Reshaping a minibinder against a cold-shock protein

The starting design is a 93-residue helical minibinder whose second and third helices lie across the strands and adjoining loops of its target, a cold-shock protein from Pseudomonadota.

Target sequence: MSTGIVKWFNSTKGYGFIQPDDGSADVFLHISAVERAGMSNIGEGKKVSFDVERGRTGKTAAVNLTAL

Starting design: SKYYYKFIKNAVNAMKNVIKNASKRSKKEVSDDLRGYVGALYGYDFYIVPFSAKISALVSKLFAAARKDDIDYDEIFALADELEAIVDAEEAQ

The predicted pose of the binder on its target:
Amino acid sequence: MSTGIVKWFNSTKGYGFIQPDDGSADVFLHISAVERAGMSNIGEGKKVSFDVERGRTGKTAAVNLTAL
Amino acid sequence: SKYYYKFIKNAVNAMKNVIKNASKRSKKEVSDDLRGYVGALYGYDFYIVPFSAKISALVSKLFAAARKDDIDYDEIFALADELEAIVDAEEAQ
Repeated sequence: MSTGIVKWFNSTKGYGFIQPDDGSADVFLHISAVERAGMSNIGEGKKVSFDVERGRTGKTAAVNLTAL
Repeated sequence: SKYYYKFIKNAVNAMKNVIKNASKRSKKEVSDDLRGYVGALYGYDFYIVPFSAKISALVSKLFAAARKDDIDYDEIFALADELEAIVDAEEAQ
């Protein structure tokens, strides 16, 4: 479980990035993760908890998103 | 046999059309659309069904190119062409 702040999210484009609190690289945030968390949008600056998952092709993205 | 070929080709065509019409739109509008299509490919690979190794590598290159502050349209177009060629080759097998 990681925490961070939504750096930006564009609901029309369906993606954005999270800036992790620990200073690690920005994490890709897709609208799928936002919708699975029960939200239709998420604002810049919103504090979140999340996990970073590595897919089978080596790409990484935020999963298990929760607004804090 | 893979559903994602049509999805990818639709995204490729959309990106090429955005670039072909770039002179009629602001730089911000063009960049936002290109980033949207590339983000959709990236997200599909992650959340829906992983692409083949060759396709996935090209999507990663597109993702990196689309994250630049000043997107190079010729670079995106060339990567999109290469992606289409790989998809066509895989479909033919």

The binder's Y42, Y47 and F63 cover an aromatic patch formed by the target's F17, F28 and H30, while its D45, F46 and S56 gather around the target's T57 and K59. All structures and effects of swaps here are inferred from computational predictions, not measured. Each round makes one swap in the baseline, the best design so far.

1. Binder G43, in helix 2, only grazes target F28 and H30. Is the G43A variant worse at binding than the baseline? No, it is predicted to be far better, and the swap is kept. Alanine rests against target Y15 and F28, probably filling a small gap while steadying the helix. Binder D32 and R35 also pick up target W8, although binder Y47 loses some contacts.

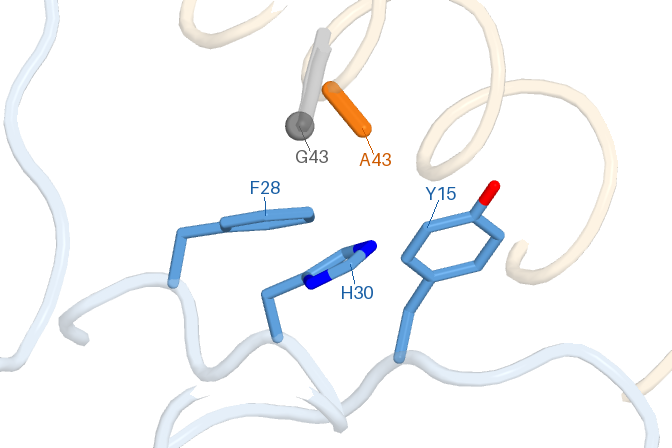
G43A is shown with target Y15, F28 and H30, with the old residue in gray, the new in orange and the target's in blue. The close-ups each come from a single predicted structure, whose polar contacts are dashed; only those that persist from model to model count as bonds in the text.

2. Binder F63, in helix 3, lies against target F17 and F28. Does F63V help or harm binding? It harms predicted binding, and F63 stays. Valine still meets F17 but seems too short to reach F28. The binder also loses a hydrogen bond to target W8 and a salt bridge to target K7.

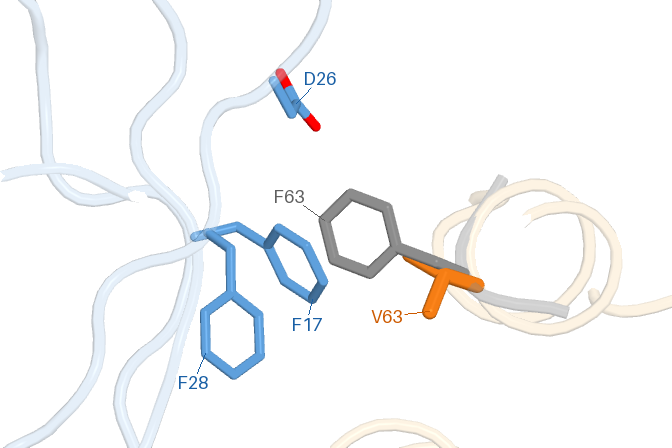
F63V is shown with target F17, D26 and F28.

3. Binder A66, in helix 3, has no lasting contact with the target. Is the A66K variant predicted to be the better binder? No, it comes out far worse and is dropped. The variant cannot be placed reliably on the target, so no contacts explain the loss. A long, charged side chain may simply not fit here.

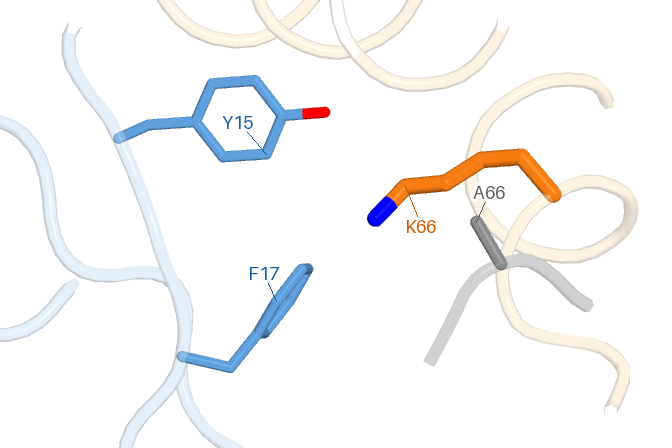
A66K is shown with target Y15 and F17.

4. Binder F51, in the loop between helices 2 and 3, just brushes target T57. Would F51G hurt how the binder sticks? Yes, it is predicted to hurt badly, and F51 stays. No dependable binding arrangement emerges. The ring may support the binder's own fold, which a flexible glycine could loosen.

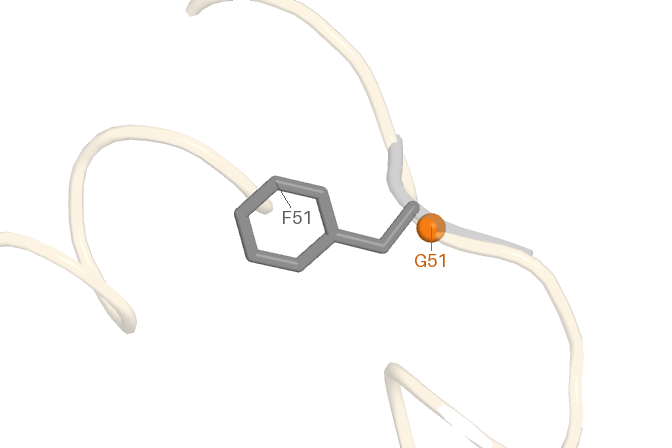
F51G is shown laid onto the baseline's pose, with no target residue near enough to draw.

5. Binder R67, in helix 3, touches target F17 and D26 and makes a backbone hydrogen bond to target K7. Is R67T tolerated without loss of affinity? Yes, predicted affinity even improves greatly, and T67 joins the baseline. Threonine keeps the same contacts, so they do not explain the gain. Removing a flexible positive charge near K7 is one possible reason.

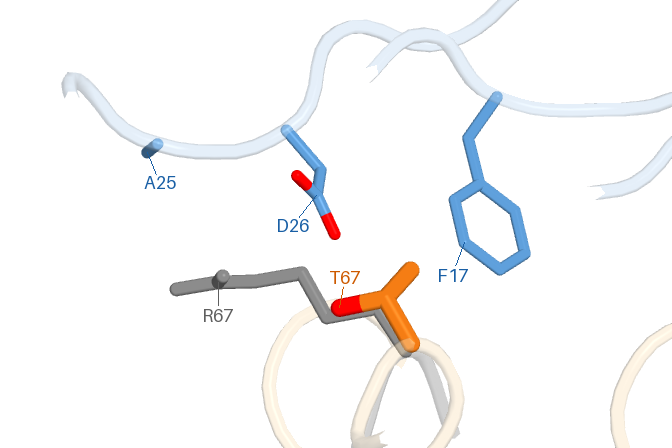
R67T is shown with target F17, A25 and D26.

6. Binder G39, in helix 2, lightly touches target Y15 and F28. Is there any binding benefit from G39F? None: it is predicted to be a large liability and is dropped. The new ring presses against both residues, but binder D32 and R35 trade target W8 for Y15. Its bulk probably displaces this end of the helix.

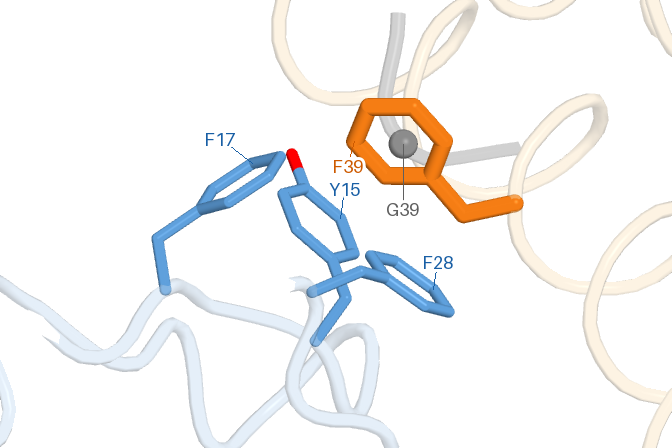
G39F is shown with target Y15, F17 and F28.

7. Binder D45, in helix 2, hydrogen-bonds to target T57 and forms a salt bridge with target K59. Is the D45K variant worse at binding than the baseline? Yes, it is predicted to be far worse, so D45 stays. The variant's placement is uncertain, but reversing the charge plausibly turns attraction to K59 into repulsion.

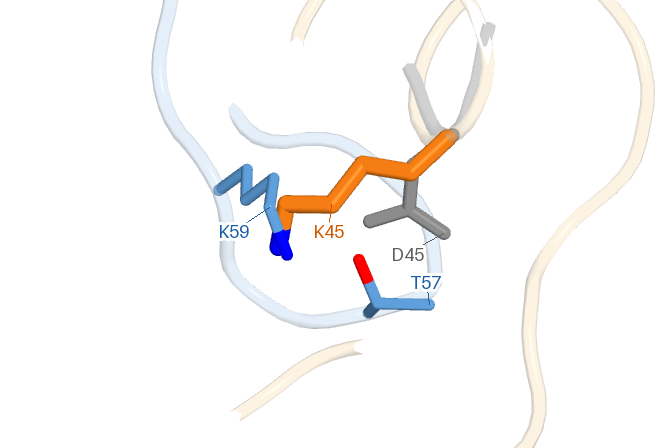
D45K is shown laid onto the baseline's pose, with target T57 and K59.

8. The binder's N10, in helix 1, makes no persistent contact with the target. Does N10S help or harm binding? Neither, really: predicted binding is about the same, and the baseline stands. Serine does not engage the target either, which likely explains the indifference.

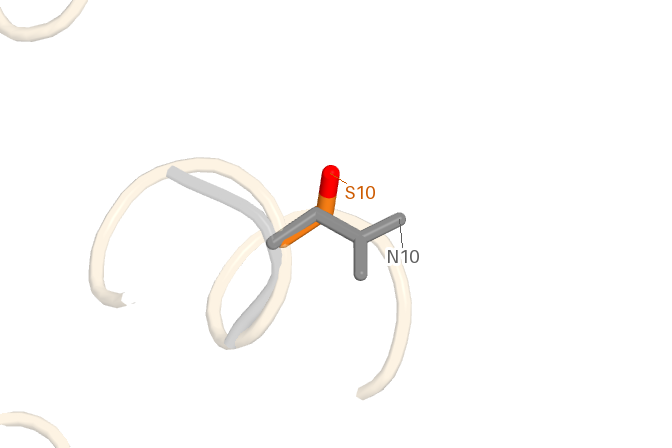
N10S is shown with no target residue near enough to draw.

9. Binder A40, in helix 2, sits against target Y15. Is the A40R variant predicted to be the better binder? No, it is comparable and is not adopted. Arginine keeps the Y15 contact and adds none, perhaps because its flexible chain bends toward solvent.

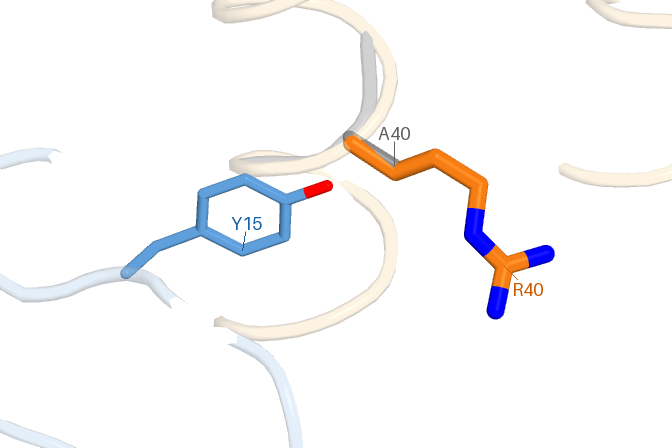
A40R is shown with target Y15.

10. Binder D32, in helix 2, leans on target W8 and hydrogen-bonds to it. Would D32Y hurt how the binder sticks? Yes, a large loss is predicted, and D32 stays. Tyrosine still touches W8 but hydrogen-bonds to target N10 instead. Binder D33 loses its salt bridge to target K13, and contacts around target Y15 shift. The small acid may be the better partner for W8's ring NH.

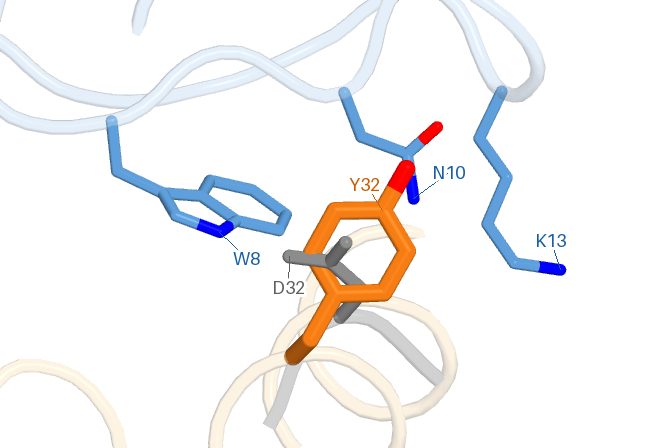
D32Y is shown with target W8, N10 and K13.

11. Binder Y42, in helix 2, contacts target F28 and K59 and hydrogen-bonds to the backbone of target T60. Is Y42L tolerated without loss of affinity? No, predicted affinity falls sharply, and Y42 stays. Leucine retains only F28, suggesting that tyrosine's reach and hydroxyl are what link the aromatic patch to K59 and T60.

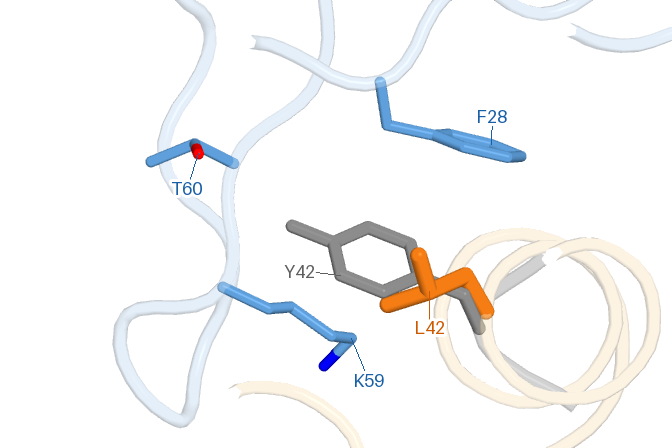
Y42L is shown with target F28, K59 and T60.

12. Binder G36, in helix 2, skims target W8, K13 and Y15. Is there any binding benefit from G36V? Yes, a benefit is predicted, and V36 enters the baseline. Valine nestles against W8 and K13, and binder V36 and A40 make backbone hydrogen bonds to Y15. This closer fit apparently outweighs the losses, which include binder D33's salt bridge to K13.

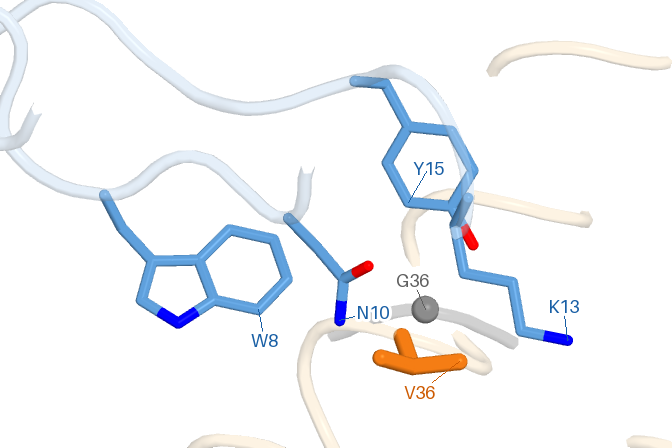
G36V is shown with target W8, N10, K13 and Y15.

13. Binder S56, in helix 3, hydrogen-bonds to target T57 and K59. Is the S56Q variant worse at binding than the baseline? Yes, it is predicted to be worse and is dropped. Glutamine still touches T57 and keeps a backbone bond to K59, but the side-chain hydrogen bonds vanish. Its polar tip probably reaches too far.

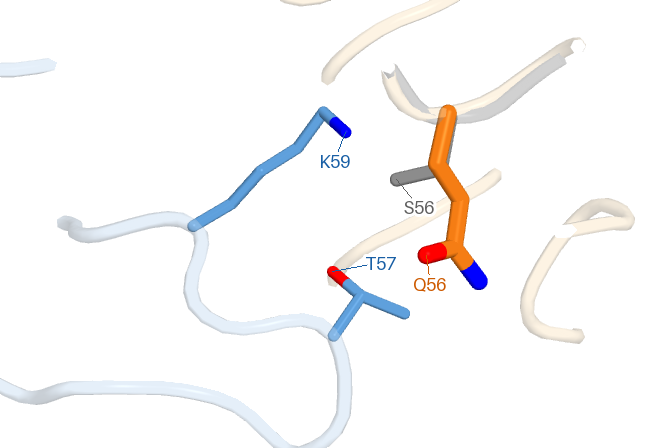
S56Q is shown with target T57 and K59.

14. Binder S60, in helix 3, also hydrogen-bonds to target K59. Does S60A help or harm binding? Neither, according to the prediction, so S60 stays. Alanine gives up the bond and only grazes K59. That bond may be dispensable because binder D45 and S56 already supply polar partners for the lysine.

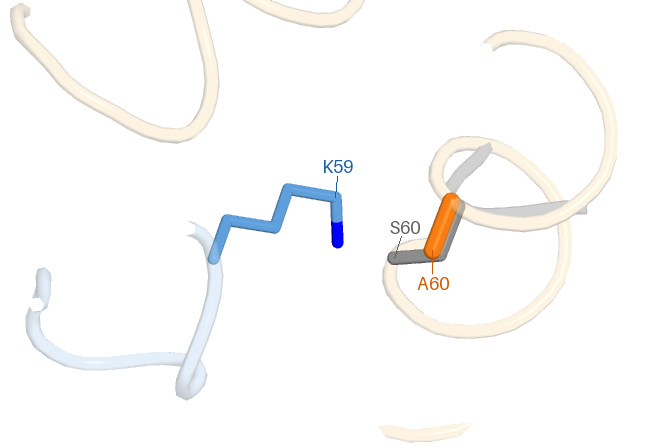
S60A is shown with target K59.

15. Binder A40 now makes a backbone hydrogen bond to target Y15. Is the A40V variant predicted to be the better binder? No, it is predicted to be worse, and A40 stays. Valine lies against Y15 without that bond. Since the larger arginine is tolerated in round 9, the trouble may be branching next to the backbone, or a tighter fit now that binder V36 is present.

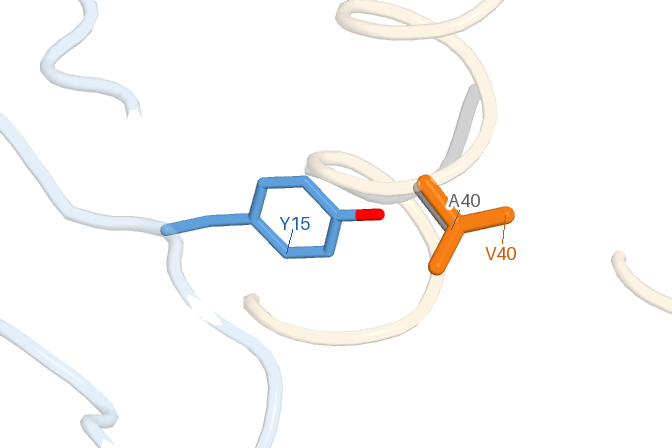
A40V is shown with target Y15.

16. Binder F63 now spans target F17, D26 and F28. Would F63I hurt how the binder sticks? Yes, it is predicted to hurt greatly and is dropped. Isoleucine, like valine in round 2, holds only F17. Hydrophobicity alone seems insufficient without the breadth of the ring.

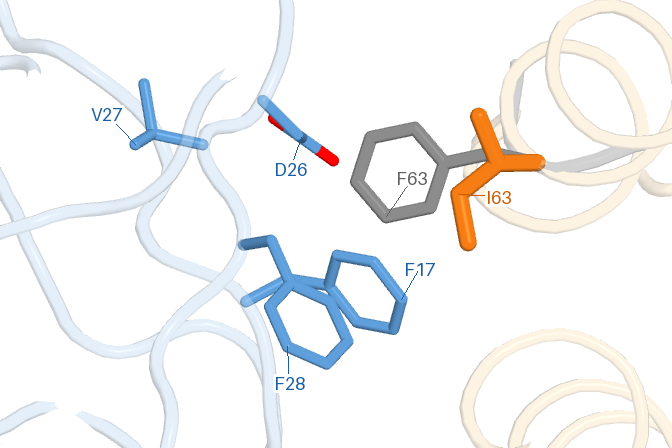
F63I is shown with target F17, D26, V27 and F28.

17. Binder Y47, in helix 2, rests on target F28 and H30. Is Y47N tolerated without loss of affinity? No, predicted affinity drops, and Y47 stays. Asparagine loses F28 and scarcely reaches H30, probably being too short and polar to cover these rings.

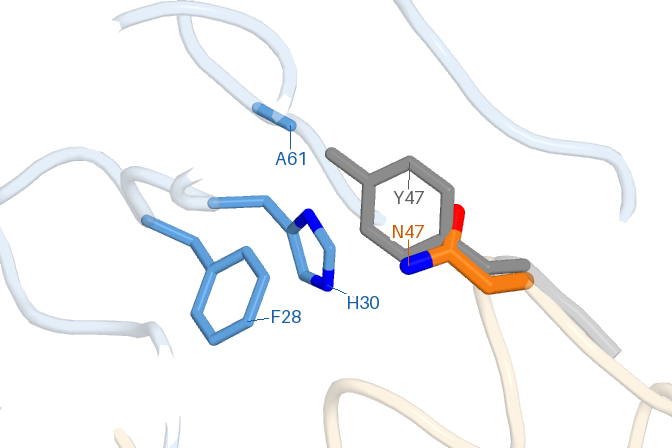
Y47N is shown with target F28, H30 and A61.

The best design overall carries G36V, G43A and R67T. It is predicted to bind far better than the start, and its interface is modelled with confidence.

Final design: SKYYYKFIKNAVNAMKNVIKNASKRSKKEVSDDLRVYVGALYAYDFYIVPFSAKISALVSKLFAAATKDDIDYDEIFALADELEAIVDAEEAQ

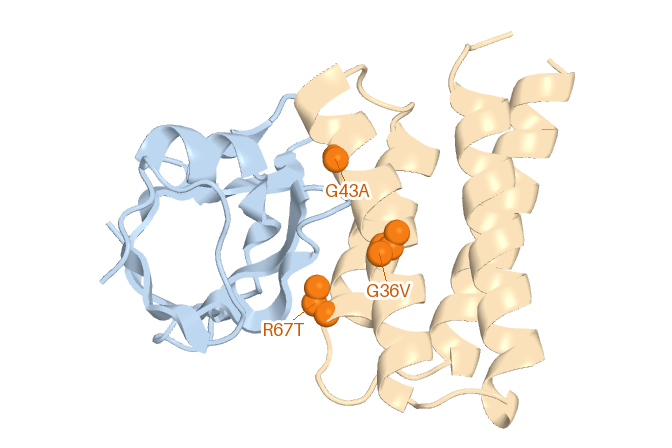
The whole final complex is shown with the target in pale blue, the binder in pale orange and the side chains changed from the start as orange spheres.

For this target, the predictions favor a binder that covers the exposed rings and surrounds K59. Aromatic side chains at binder positions 42, 47 and 63 converge on target F28, and every smaller replacement tried there fares worse. An acid at binder 45 and a short hydrogen-bonding side chain at 56 suit target T57 and K59, while the hydroxyl at binder 60 appears optional. Binder F46 makes broad contact nearby, though no swap tests it.

Along the binder's helix 2, the predictions favor modest filling, with valine at 36 and alanine at 43, alongside aspartate at 32 to meet target W8. Threonine is preferred to arginine at binder 67. They argue against giving the binder a bulky ring at 32 or 39, valine at 40, lysine at 45 or 66, or glycine in place of F51.